# Minibinder variants against a Streptomyces DUF2087 protein

The target is a DUF2087 domain-containing protein from Streptomyces.

Target sequence: METHPALEALADPARLRLFARLVLGERIENAPRAQLVPLLHAGLVRRDGDGTLRARPSAFRTPGAEASGRLPAWVPPHLAGHFRAGRLGSVPAKQRTRAELLTRLAEAEFRPGRAYTEDEVSETLARYTGDPSALRRYCVEYRVLTRERDGSGYRLGEAGTRAAYASSVA

Starting binder: SGADADRAVRELMRRIERAKSPAELRAFLQSPEAQSLVARQRDAIESDPNVSEQVRLAVALYDLLMAFIRANQ

Predicted structure:
Amino acid sequence: METHPALEALADPARLRLFARLVLGERIENAPRAQLVPLLHAGLVRRDGDGTLRARPSAFRTPGAEASGRLPAWVPPHLAGHFRAGRLGSVPAKQRTRAELLTRLAEAEFRPGRAYTEDEVSETLARYTGDPSALRRYCVEYRVLTRERDGSGYRLGEAGTRAAYASSVA
Amino acid sequence: SGADADRAVRELMRRIERAKSPAELRAFLQSPEAQSLVARQRDAIESDPNVSEQVRLAVALYDLLMAFIRANQ
């Protein structure tokens, strides 16, 4: 029996209640991370560009994979094979390909010069993976995100910007 | 049957997503159409112990939405 992310995400009463409130149009500013991350991963919730949480009931009707199945626009054809149903199925094994994927992801999702909290980074990455902490550590390892020295947050790293620029002119 | 219940779930979720305002959504959820879609799901749950978890969760979601609507009227 295949377990769909939406079924797992909504099996918890607190997550189901949070989802129901969002469906009815309630504005929720401070959703608990333990409730929100699984809903984001399942495609049941998305954060809009203005920071607003939005319910996506279509993810429930359609297995979570199809509801979030479109490739992000930044994904070039040669990286498409690492995505399954719009989510990152595997991090590339080759370091050069991995660096490129992480660079493009970080540049698409984070703005230069802006600081992000760990929670903000995790919520963004949860759209791509069920383990946003692991993906975040890859981003730091490849210097496409830079951790603040005092542990307060993250910024888009220069290495990722230079690598993407060099790749586009080569 | 299970297949009819699965179709009812898909239609219910489609209508919820396509509502253009909170008022439109509440009107749909209280409508005979929504009640009929949910009734097919409940009938499947009672007649088939192997009905999909998707159907059971859809009914639970509808009940929660209606409880929230009633509490805020």

All structures and binding effects here are computed rather than measured, so read them as predictions.

## Step 1: R10→D, Q54→F

Predicted binding with R10→D and Q54→F improves greatly. The starting binder has no reliable placement on the target, whereas this variant settles into one. D10, on binder helix 1, forms a salt bridge with target R61, which the old arginine may have repelled. F54, on helix 4, rests against target H4, L7, F60 and R61. Either swap could drive the gain, and this variant becomes the reference.

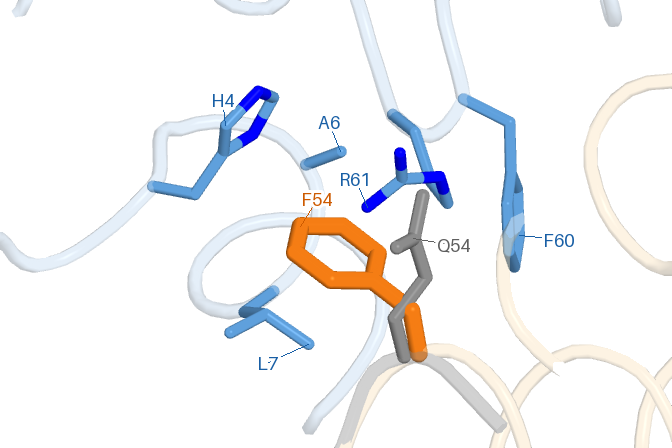
Q54→F beside target H4, L7, F60 and R61, with the old side chain gray, the new one orange and target residues blue. Dashes in these pictures mark polar contacts in a single prediction; some don't hold up in repeat predictions, and the text doesn't count them.

## Step 2: M13→I, F54→L, L64→W

With M13→I, F54→L and L64→W, the binder is predicted to bind far more loosely. In the reference, M13 meets target P57 and F60, F54 lies by target L7 and F60, and L64 touches target L16 and R17. With all these patches altered, no dependable arrangement emerges, and no single swap can be blamed. The reference stays.

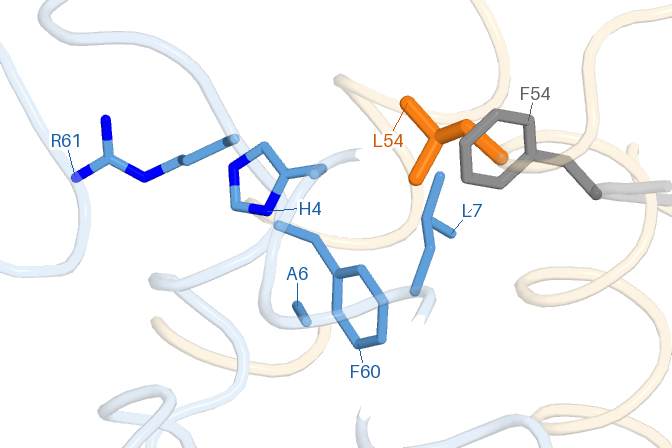
F54→L with target H4, L7, F60 and R61.

## Step 3: D10→E, E53→R, L61→S

Change: D10→E, E53→R and L61→S. Expected hold on the target: much looser. The reference has D10 paired with target R61, E53 against target L7, and L61 against target L16, F19 and A20. The variant cannot be placed with confidence. A small polar serine facing that hydrophobic patch is a plausible cause, though it is not isolated. All three swaps are dropped.

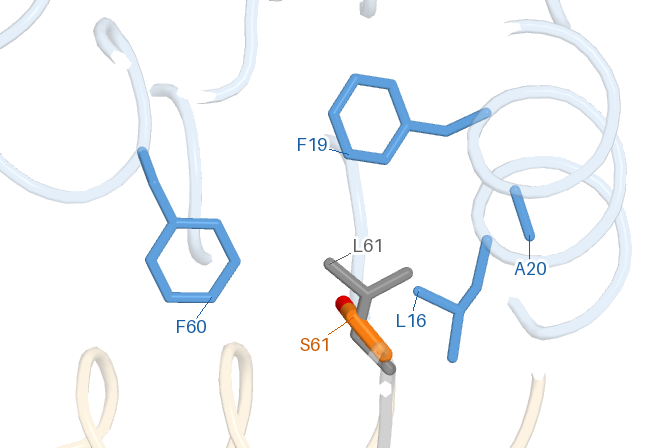
L61→S laid onto the reference pose, with target L16, F19, A20 and F60.

## Step 4: E53→T, F54→Y, A58→L

Once E53→T, F54→Y and A58→L are introduced, the modelled interaction weakens sharply. Beforehand, E53 touches target L7, while F54 and A58 both meet target F60. Afterwards the binder's position is uncertain. Extra bulk around target F60 may crowd the interface, but the swaps' effects are entangled. The reference is unchanged.

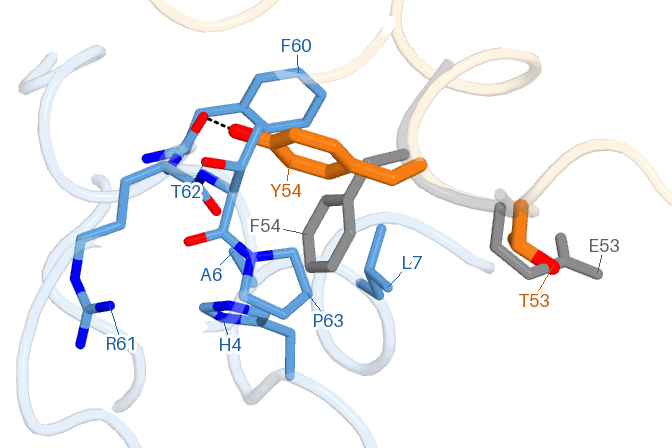
F54→Y and E53→T near target H4, L7, F60, R61, T62 and P63.

## Step 5: F54→Y

Computed binding with F54→Y alone worsens greatly. Phenylalanine fits among target H4, L7, F60 and R61, while tyrosine leaves no well-defined complex. A hydroxyl on the tip of a rigid ring may lack room or a hydrogen-bond partner there. This swap could by itself account for step 4, and it is not kept.

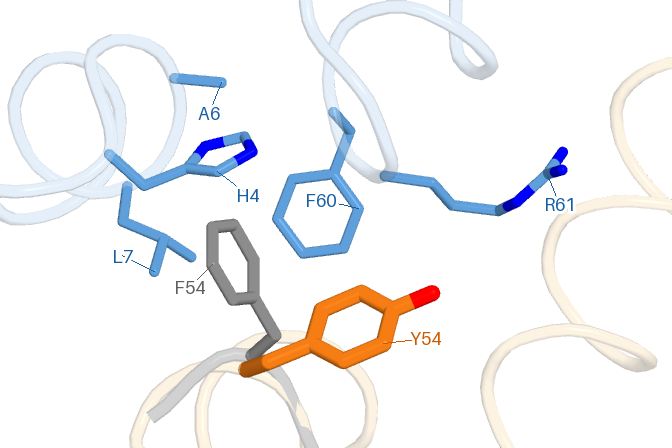
F54→Y among target H4, L7, F60 and R61.

## Step 6: E53→L

With E53→L, this binder is expected to bind the target more loosely. Both side chains touch target L7, so the local contact does not explain the loss. Elsewhere, binder D6 loses its salt bridge to target R61 and binder L57 loses contact with target L16, suggesting a shift in how the binder sits. The reference stays.

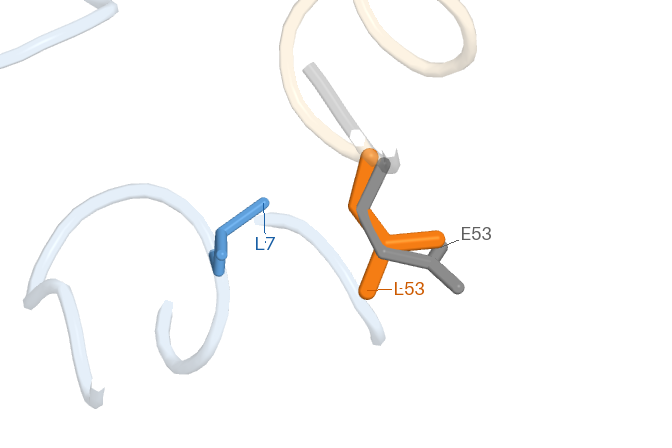
E53→L next to target L7.

## Step 7: I16→L, L29→W, F68→D

Change: I16→L, L29→W and F68→D. Predicted hold on the target: far looser. In the reference, I16 meets target P57, L29 on helix 2 grazes target L24, and F68 covers target R17, A20, R21 and L24. The variant finds no clear seat. Aspartate might seem suited to those arginines, but it gives up a broad nonpolar surface, and the other swaps may also contribute. None is carried forward.

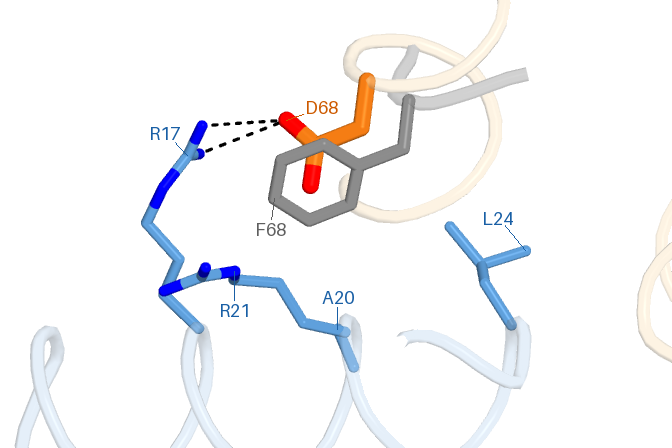
F68→D facing target R17, A20, R21 and L24.

## Step 8: V9→L, E17→S, A58→V

Once V9→L, E17→S and A58→V are in, the computed interaction weakens severely. Before the swaps, V9 touches target F60 and R61, and A58 also meets F60. Binder E17 lies along target P57 and S58 and hydrogen-bonds to S58, including its backbone. No reliable placement survives. Serine may be too short for those bonds, or the larger residues may crowd target F60. The reference stands.

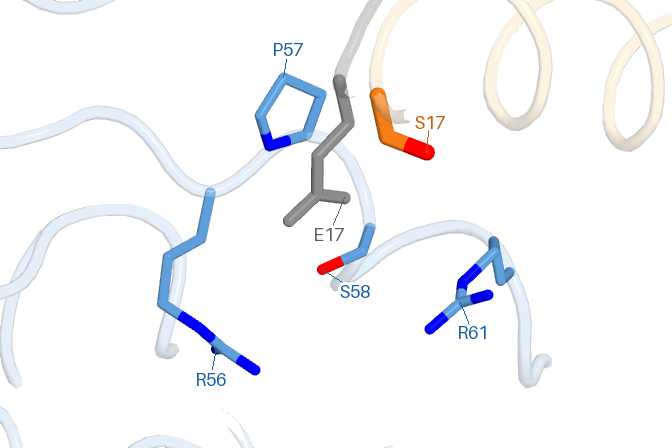
E17→S with target R56, P57, S58 and R61.

## Step 9: F68→W

Predicted binding with F68→W worsens. Tryptophan keeps target R21 and L24 and reaches E26, but leaves R17 and A20. At the other end of the interface, binder D6 and D10 lose their salt bridges to target R61, while D6 gains target T62 and binder F54 gains T62 and P63. The larger ring seems to displace the binder, and the swap is dropped.

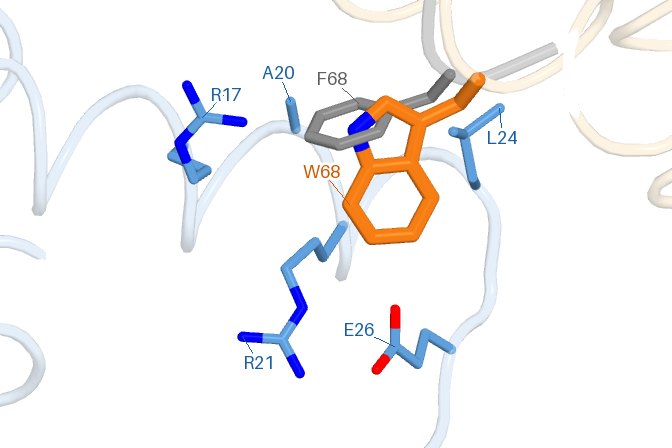
F68→W with target R17, A20, R21, L24 and E26.

## Step 10: L57→H

With L57→H, the modelled binder binds much more loosely. L57, on helix 4, sits in a hydrophobic cluster of target L10, L16 and F60. With histidine, the complex has no trustworthy geometry, probably because a polar ring is costly to bury among those side chains. The reference keeps L57.

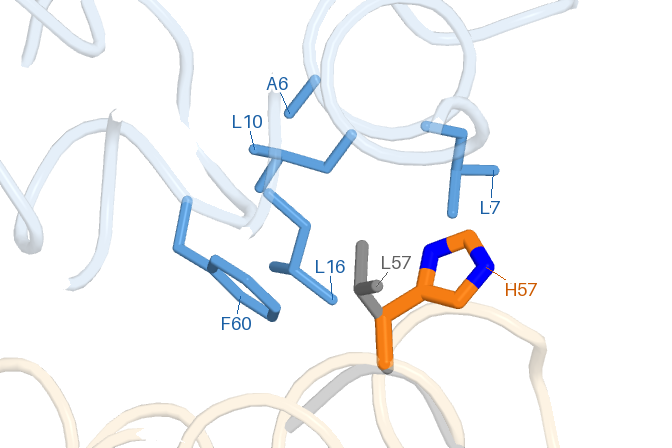
L57→H laid onto the reference pose, with target L7, L10, L16 and F60.

## Step 11: F54→R, L64→R, F68→I

Change: F54→R, L64→R and F68→I. Predicted hold on the target: tighter. R54 gives up target H4 and R61 but keeps L7 and F60, and adds a hydrogen bond to the F60 backbone. Unlike tyrosine, its flexible chain may be able to both pack and steer a polar tip to a partner. R64 trades target L16 for A20 and stays near target R17 despite their like charges. I68 retains target A20, R21 and L24 but not R17.

Binder M13 gains contact with target R61, while binder D6 and D10 lose their salt bridges to it. The credit cannot be divided, and all three swaps enter the new reference.

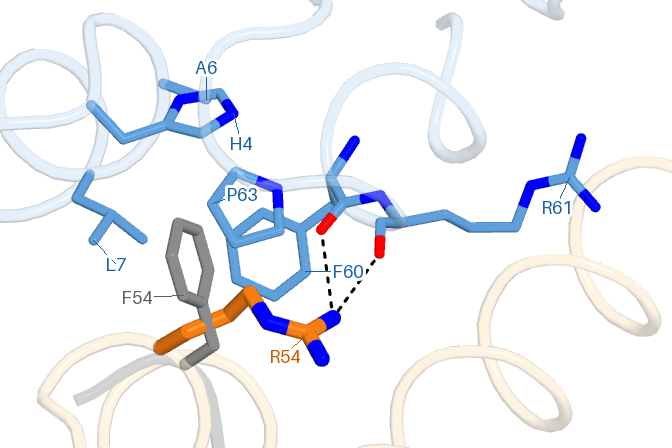
F54→R with target H4, L7, F60, R61 and P63.

## Step 12: L29→F, L57→F

Once L29→F and L57→F are introduced, the predicted interaction weakens greatly. F29 presses on target L24, which leucine only brushes, and F57 adds target L16 to the existing L7, L10 and F60. These added contacts do not explain the loss, though the rings may be too bulky for a good fit. Neither swap is kept.

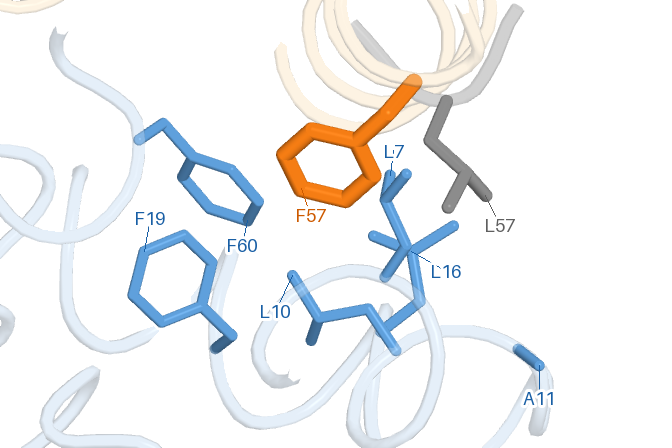
L57→F among target L7, L10, L16, F19 and F60.

## Step 13: D10→E, L61→S, I69→Y

Modelled binding with D10→E, L61→S and I69→Y worsens sharply. The reference sets D10 against target R61, L61 against target L16, F19 and A20, and I69 against target L24. The variant's placement is unresolved. D10→E and L61→S also appear in step 3, and chemistry casts more suspicion on the serine, but neither is tested alone. The reference stays.

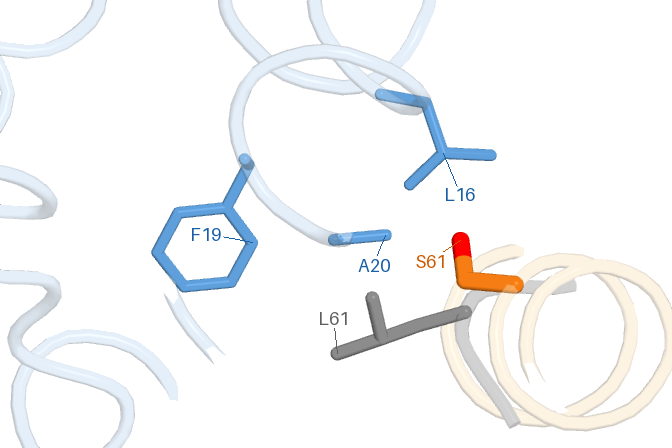
L61→S laid onto the reference pose, with target L16, F19 and A20.

## Step 14: D4→E

With D4→E, the binder is predicted to bind about as tightly as the reference. Neither acid at this helix 1 position makes lasting contact with the target, so extra length with the same charge presumably matters little. The reference keeps D4.

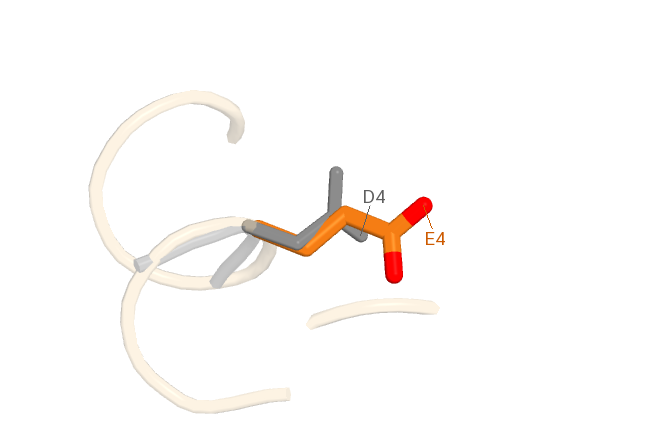
D4→E, with no target residue close enough to draw.

## Step 15: M13→I

Change: M13→I. Computed hold on the target: neither noticeably tighter nor looser. Isoleucine meets target P57, F60 and R61 just as methionine does. This hints that the other swaps caused the loss in step 2, although the reference has since changed. M13 stays.

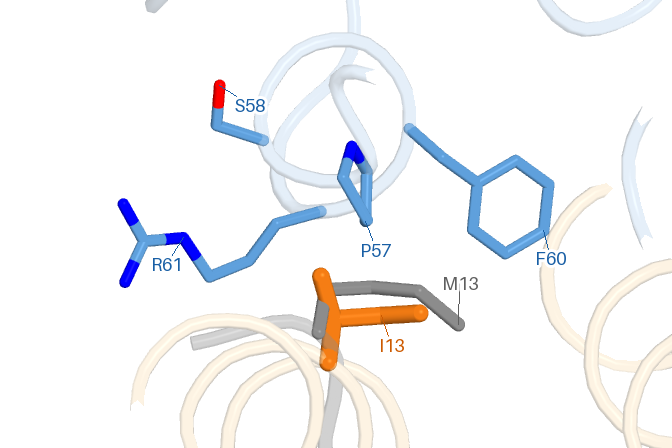
M13→I beside target P57, S58, F60 and R61.

## Step 16: E53→L

Once E53→L is introduced into the current reference, the predicted interaction strengthens. Glutamate only skims target L7, whereas leucine rests against target E8. Binder D10 loses contact with target R61, and binder M13 with target P57. Removing a negative charge near target E8 may help. The same swap is unfavorable in step 6, so its value evidently depends on the swaps from step 11, perhaps the neighboring R54. It is kept.

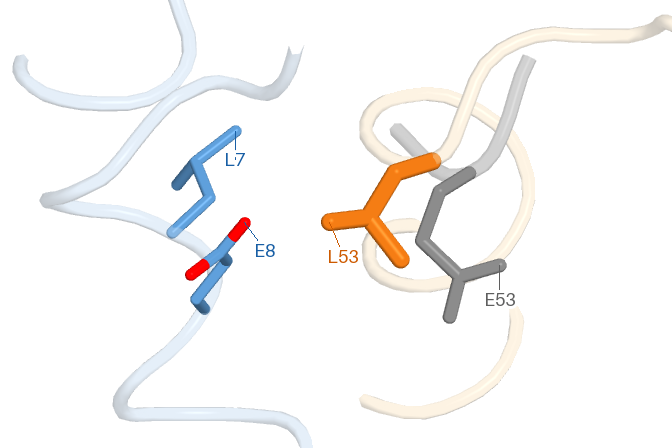
E53→L with target L7 and E8.

## Final design

The best design of the series carries R10→D, E53→L, Q54→R, L64→R and F68→I. It has a confidently modelled interface and is predicted to bind far better than the start.

Final sequence: SGADADRAVDELMRRIERAKSPAELRAFLQSPEAQSLVARQRDAIESDPNVSLRVRLAVALYDRLMAIIRANQ

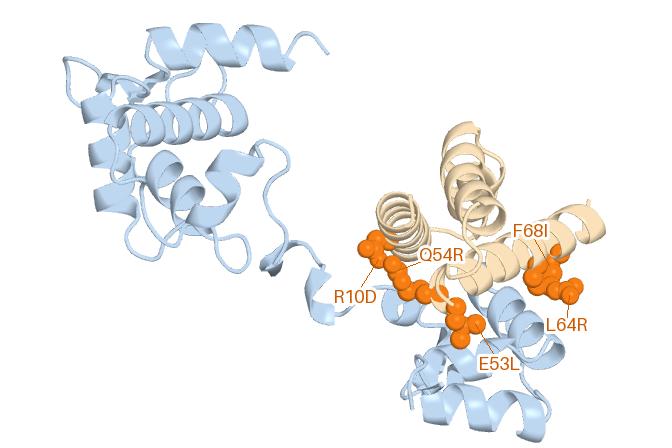
The whole final complex, with the target pale blue, the binder pale orange and side chains that differ from the start as orange spheres.

## What this target wants

The predictions favor a largely aliphatic face on binder helix 4. L57, A58 and L61 cover the patch formed by target L7, L10, L16, F19, A20 and F60. Binder L65, I68 and I69, joined by L25 from helix 2, gather around target L24. On helix 1, methionine or isoleucine serves at position 13, I16 meets target P57, and E17 ends up forming the salt bridge with target R61.

At binder position 54, the favored designs have phenylalanine, or an arginine that bonds to the backbone of target F60. Leucine at 53 helps in the design with R54, R64 and I68, but not in the earlier one.

The predictions argue against tyrosine at 54, histidine at 57 and tryptophan at 68. From combined swaps, and so with less certainty, they also disfavor serine at 61, aspartate at 68 and paired phenylalanines at 29 and 57. On the whole, they favor moderate side chains that fit the hydrophobic surface over larger ones that simply touch more of it.